A nanobody against the glycine cleavage system H protein

Start with a lysine, sitting in a short loop between two strands. In the glycine cleavage system H protein, this is the residue that carries the lipoyl cofactor. Our target is an H protein from Planctomycetota, and the site covers that loop and the acidic and hydrophobic surface beside it.

The target sequence: MSPEELLYAKTHEWVLLTEEDGAKVATVGLSAFAVEALTDLVFMELPKVGTAVQPQQSICEIESVKAVSDLYSPVEGEVIAVNETLPDQLEILSSDPFGAGWVCKIKLSGEAGLGDLMDYPAYQKACEEEAH

The starting nanobody: QVQLVESGGGSVQPGGSLRLSCVVSGYTVSDLRPGWFRQVPGKGLEWVSGIGYGGSGTYYADSVKGRFTISQDNAKNTVYLQMNSLKPEDTAMYYCAAVPPPVYGGLRERYWGKGTQVTVSS

Modelled complex:
Amino acid sequence: MSPEELLYAKTHEWVLLTEEDGAKVATVGLSAFAVEALTDLVFMELPKVGTAVQPQQSICEIESVKAVSDLYSPVEGEVIAVNETLPDQLEILSSDPFGAGWVCKIKLSGEAGLGDLMDYPAYQKACEEEAH
Amino acid sequence: QVQLVESGGGSVQPGGSLRLSCVVSGYTVSDLRPGWFRQVPGKGLEWVSGIGYGGSGTYYADSVKGRFTISQDNAKNTVYLQMNSLKPEDTAMYYCAAVPPPVYGGLRERYWGKGTQVTVSS
């Protein structure tokens, strides 16, 4: 997947919207910008399959030596899959953030949160403003 | 205001055991995500173990998995690290650390203890 094909949240999650078995599904991960800001990754706690989520809800934690960042749900729904290899291979978040670095899949229960997502050009502009 | 105080460090031969304690004050330990880090002189901090919020799960670095056990006692507001089958490479200053609950959009800094020394040598 290329970054240009994804949607983005202000909190640096990327989102790929697909349809699976007649339901809308969001695949969610962290952008390269977010991962670079954390640096020395040491720990990650994945969400549990079956968890109900709402937009802006913290659904997992990514930890570096000095700080902890959260992954927030961009959508309303239920977690239906998690990338179980990530906690044992955190380097994937740096090497392939938009592919193998996917974190979870959320089955949408409504459209809440979708209107707040940005395309790639808008996200790049937002990142430039955050960088000073 | 929040304080983490480690104890239980000391000297032990290889194969021995120690139990570290971290007493938390100024915050309820069940509202935190506690953990342990260690530092060998001249090297950076290494994450050792952690507990999810409210004791939701326990996690370990590969170097200690199967030998160390993290736990917490909410009634005593205390975090423990049981260290078994100790090796010379486990020699380090051990720090208790804790992460506060999330705040939307922000990074969270850890609370840190002052450390307790563990020395494993024959």

Nothing here rests on a binding experiment: structures and outcomes alike are predictions. Numbering runs sequentially along each chain, without an antibody scheme. Every mutation is in the nanobody, the residues it touches are the target's, and each candidate is built on the running best and compared with it.

We begin in CDR3 with P100→E and R110→W. P100 has no lasting contact, while R110 forms a salt bridge with target E63 and hydrogen bonds to the backbone of S64 and V65. The candidate ranks higher and becomes the running best. The tryptophan gives up the salt bridge, lies against E63 and V68, and keeps the S64 bond; E100 stays off the target. Broader packing may help, but neither mutation is tested alone.

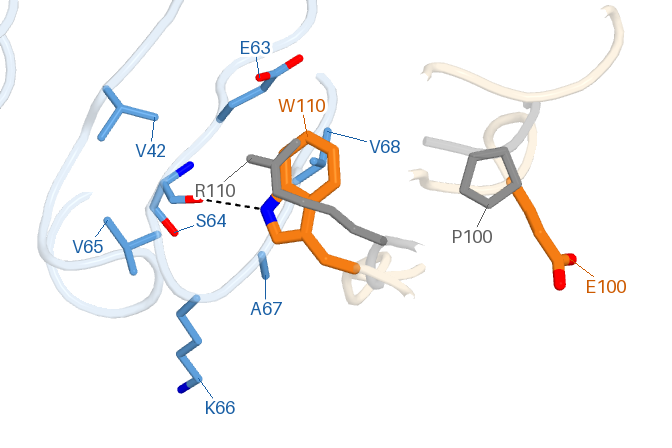
R110→W and P100→E, with old side chains in gray, new ones in orange, and target V42 and E63 through V68 in blue. In every panel, a dashed line is a polar contact in that particular model; only those that persist from model to model count as bonds in the text.

Next come Y59→W in CDR2 and Y104→Q in CDR3. Y59 rests on target F43 and hydrogen bonds to E45, and Y104 sits among K10, T11, Q56 and Y72. Predicted binding is weaker, so both tyrosines stay. The model cannot place this nanobody reliably, leaving no contacts to explain the result.

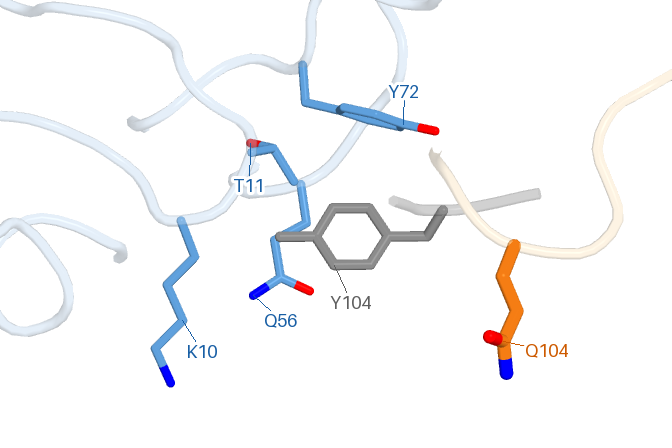
Y104→Q with target K10, T11, Q56 and Y72.

In CDR1, R33→K replaces an arginine that pairs with target E61 and E63. This is computed to be favorable and is carried forward. Lysine keeps both salt bridges and now lies against both glutamates, although framework L45 leaves target V65. Its smaller charged tip may fit this acidic pair better.

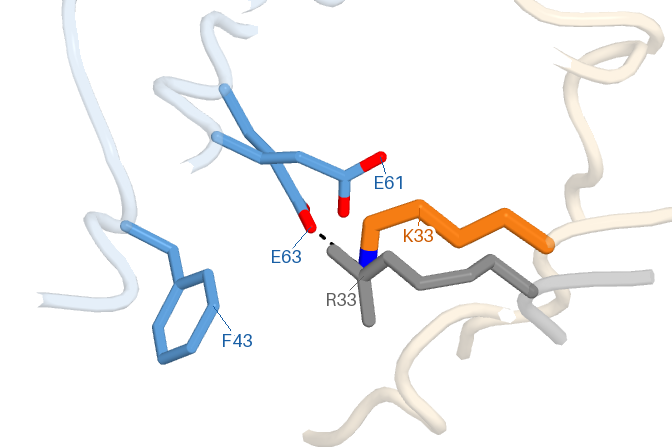
R33→K with target F43, E61 and E63.

Now take Y104→E with W110→K. The tyrosine covers the target patch around Y72, and the tryptophan lies along E63, K66, A67 and V68. The candidate ranks lower and is dropped. K110 makes a salt bridge to E63 and bonds to the loop backbone, but E104 only grazes Y72. The lost aromatic packing at 104 is a plausible cost, though the pair cannot establish that.

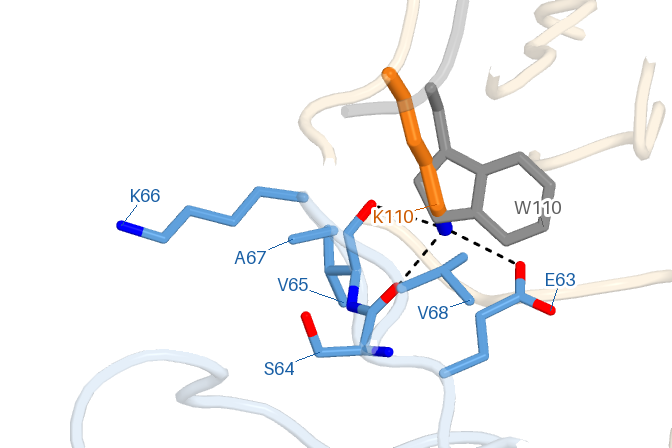
W110→K beside target E63 through V68.

G105→T adds a side chain to a CDR3 glycine that just brushes target T11 and Y72. By the model, this nanobody is less likely to bind, and glycine stays. Threonine makes only a faint contact with T11. Its branched side chain may restrict the loop while offering little in return.

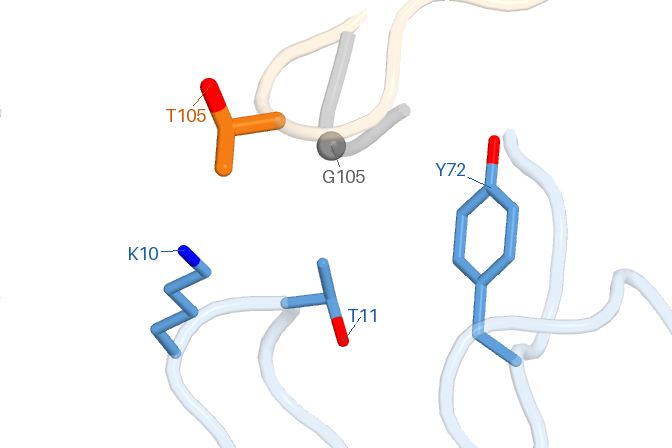
G105→T near target K10, T11 and Y72.

Staying in CDR3, consider P102→H and Y104→L. The proline lightly touches target D70 and Y72, and the tyrosine spans K10, T11, Q56 and Y72. The pair is computed to be unfavorable and is set aside. Histidine gains hydrogen bonds to S58 and D70, while leucine reaches only Q56 and Y72. Perhaps the new bonds cannot repay the loss of the broad ring.

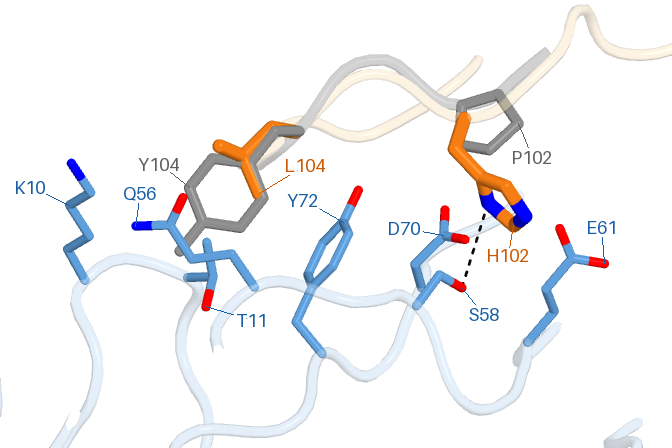
Y104→L and P102→H with target K10, T11, Q56, S58, E61, D70 and Y72.

The next candidate combines S56→N in CDR2 with V99→A in CDR3. The serine has no regular partner, and the valine leans on target V68. Predicted binding is stronger, and we keep both. N56 remains free and A99 still touches V68. Nanobody P102 settles onto target V68 and S69, while K33, L107 and R108 of the nanobody lose some packing. A smaller residue at 99 may let the loop reseat, though its share is unknown.

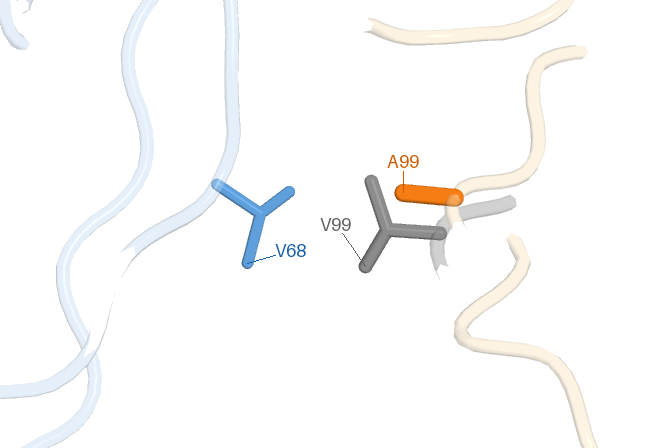
V99→A beside target V68.

What about Y59→K with E109→L? Y59 touches target F43 and hydrogen bonds to E45, and E109, in CDR3, lies against the loop lysine, K66. The ranking is essentially unchanged, so the running best stands. K59 keeps the F43 contact and forms a salt bridge with E45, and L109 still meets K66. Gains and losses elsewhere in the interface may roughly cancel.

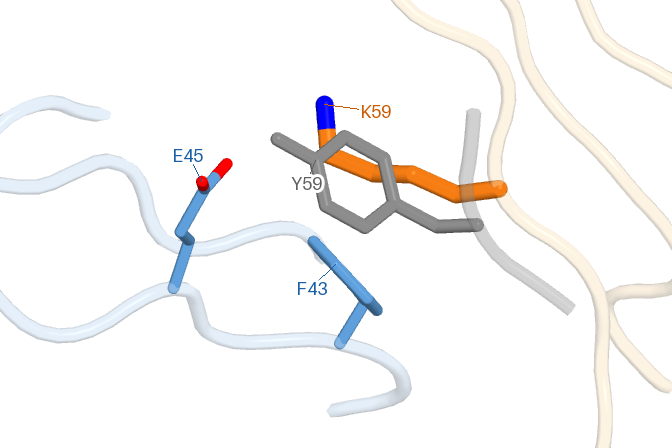
Y59→K with target F43 and E45.

E109→D shortens that same neighbor of target K66 by one carbon. It ranks far lower and is discarded. Aspartate only skims K66 and A67, and nanobody W110 loses its backbone hydrogen bond to K66. Since the charge is the same, reach or local backbone shape is the likelier explanation.

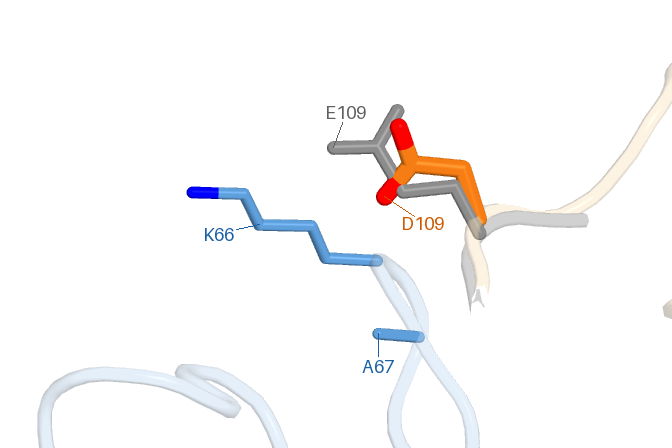
E109→D with target K66 and A67.

Then we have V103→P and Y104→F in CDR3. The valine's backbone hydrogen bonds to target Y72, and the tyrosine currently touches T11, Q56 and Y72. The model finds this candidate more likely to bind, making it the running best. Proline loses that bond, but phenylalanine holds the patch and reaches K10, and nanobody G106 gains a backbone bond to target S69. The tyrosine hydroxyl appears dispensable, and proline may steady the loop.

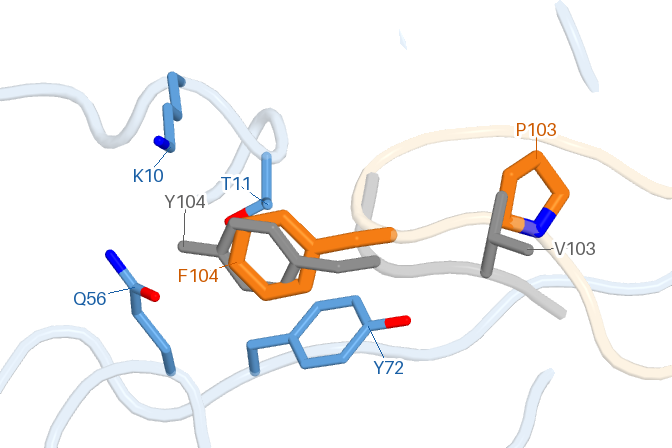
Y104→F and V103→P with target K10, T11, Q56 and Y72.

G106→I changes the CDR3 glycine whose backbone now bonds to target S69. Predicted binding is much weaker, and glycine is retained. No dependable binding geometry emerges. A bulky, branched residue may lack room here, or may be unable to adopt the glycine's backbone angles.

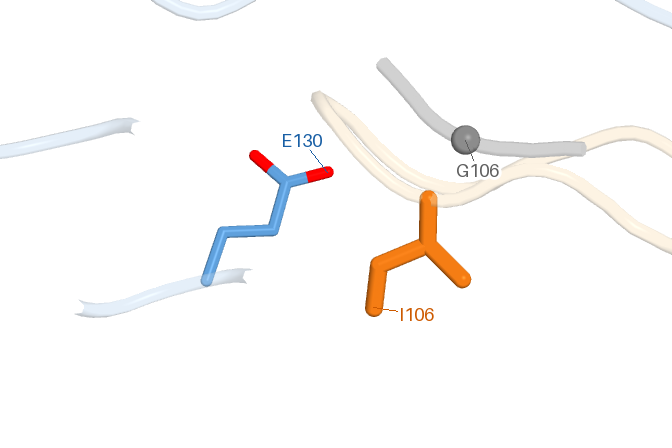
G106→I with target E130.

Next, F104→L comes with E109→R. The ring occupies the target's Y72 patch, and the glutamate touches K66. This pair is computed to be strongly unfavorable and goes no further. The model settles on no clear arrangement of the complex. Losing the ring and putting a positive charge near a lysine are both possible causes.

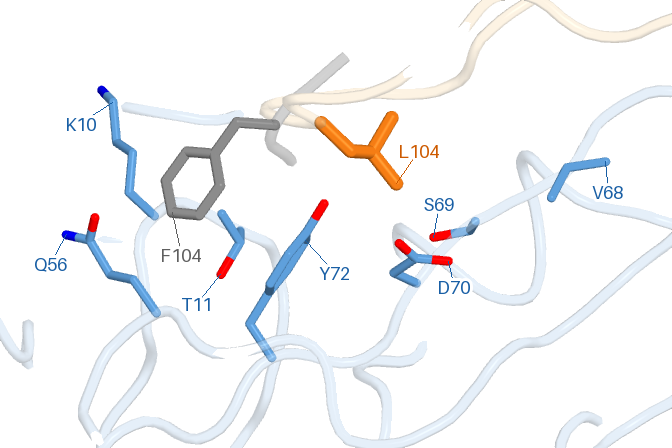
F104→L with target K10, T11, Q56, V68, S69, D70 and Y72.

Y53→G and A99→S alter a CDR2 tyrosine in glancing contact with target E61 and V68, and the alanine resting on V68. The candidate ranks far lower, so neither is kept. The G53 backbone bonds to E61 and serine still touches V68, while nanobody W110 loses target A67. These contacts hardly explain so large a drop. A looser CDR2, or a hydroxyl against a hydrophobic valine, could contribute.

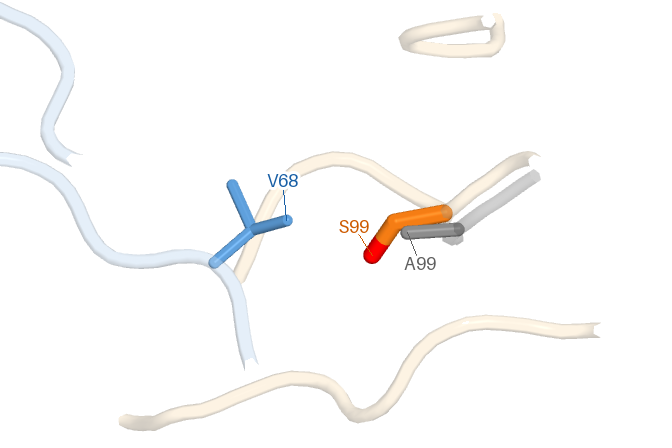
A99→S beside target V68.

Now consider E109→P with W110→L. Both old residues touch target K66, and the tryptophan also covers E63, A67 and V68 and bonds to the backbone of S64 and K66. By the model, binding is far less likely, and the running best is unchanged. There is no trustworthy structure to inspect. Proline may distort the backbone that pairs with the target loop, and leucine lacks the tryptophan's side-chain hydrogen bond donor.

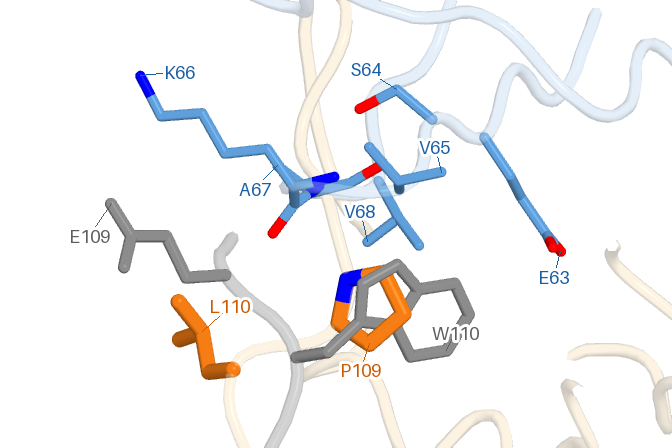
W110→L and E109→P, laid onto the earlier design's pose, with target E63 through V68.

Y53→E and F104→R put charges in place of two rings, one at the edge of target E61 and V68, the other on the Y72 patch. Predicted binding is much weaker, and both rings stay. R104 touches T11, Q56 and Y72 and bonds to the Q56 backbone, but misses K10. E53 lands near the target's acidic E61 and D70, so repulsion probably adds to any cost at 104.

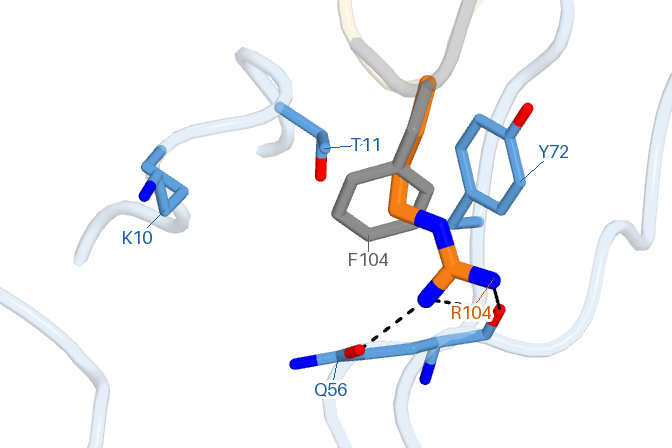
F104→R with target K10, T11, Q56 and Y72.

P34→N in CDR1 is paired with W110→R. The proline has no persistent contact, and the tryptophan lies along the target's lysine loop. This candidate ranks higher and becomes the running best. N34 stays clear of the target. Arginine restores the E63 salt bridge and bonds to the backbone of S64, V65 and K66. Framework W112 now meets target V65, while nanobody E109 leaves K66. The opposite swap also ranked higher earlier, so the accompanying mutations or the changed surroundings may matter more than the choice between these two residues.

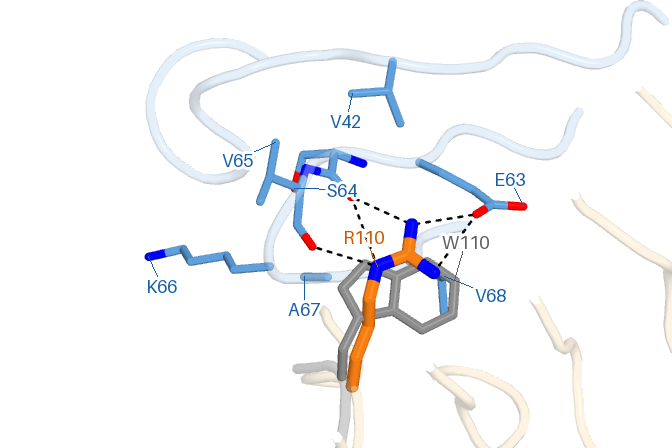
W110→R with target V42 and E63 through V68.

Y59→L and L107→K change the tyrosine on target F43 and E45, and a CDR3 leucine resting on the helix residues A37 and L38. The result is computed to be highly unfavorable and is not kept. L59 holds F43 but loses E45. K107 bonds to the A37 backbone and touches L38 and A67, and nanobody R108 loses its packing against target V68. Either the missing E45 bond or a charge on a hydrophobic surface could be responsible.

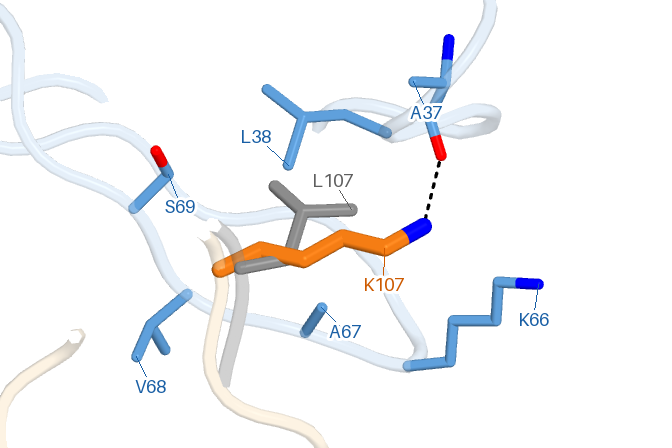
L107→K with target A37, L38 and K66 through S69.

The best design overall carries R33→K, P34→N, S56→N, V99→A, P100→E, V103→P and Y104→F, with arginine back at 110. It ranks far higher than the starting nanobody, and its interface is predicted with confidence.

Its sequence: QVQLVESGGGSVQPGGSLRLSCVVSGYTVSDLKNGWFRQVPGKGLEWVSGIGYGGNGTYYADSVKGRFTISQDNAKNTVYLQMNSLKPEDTAMYYCAAAEPPPFGGLRERYWGKGTQVTVSS

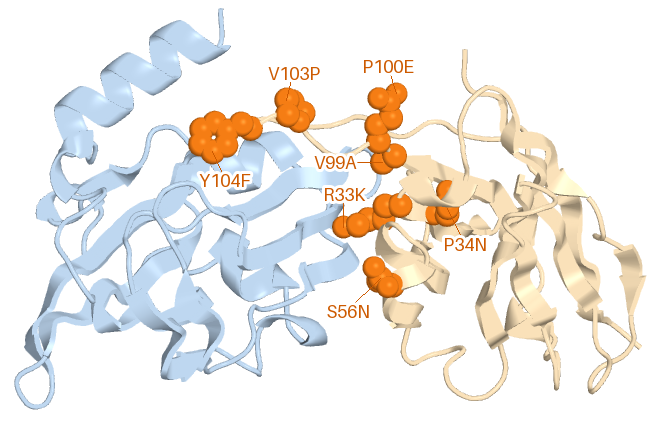
The whole final complex, with the target in pale blue, the nanobody in pale orange, and side chains that differ from the start as orange spheres.

So what does this target want? The predictions favor positive charge facing its E61 and E63, with lysine preferred to arginine at nanobody position 33. They favor a residue at 110, arginine or tryptophan, that meets E63 and hydrogen bonds to the backbone of the lysine loop. They also favor an aromatic ring at 104, against target K10, T11, Q56 and Y72. Every candidate without that ring ranks lower, although each carries a second mutation.

Around these anchors, the favored nanobody sets a small A99 on target V68, a hydrophobic L107 on A37 and L38, and Y59 across F43 and E45. Its R108 pairs backbone to backbone with V68, and its framework covers target V42, F43 and V65.

The clearest things to avoid are branched replacements for the glycines at 105 and 106, and the shorter aspartate at 109, since each is computed to be unfavorable alone. With less certainty, the paired mutations argue against an acid or glycine at 53, serine at 99, lysine at 107, proline or arginine at 109, and leucine at 59 or 110.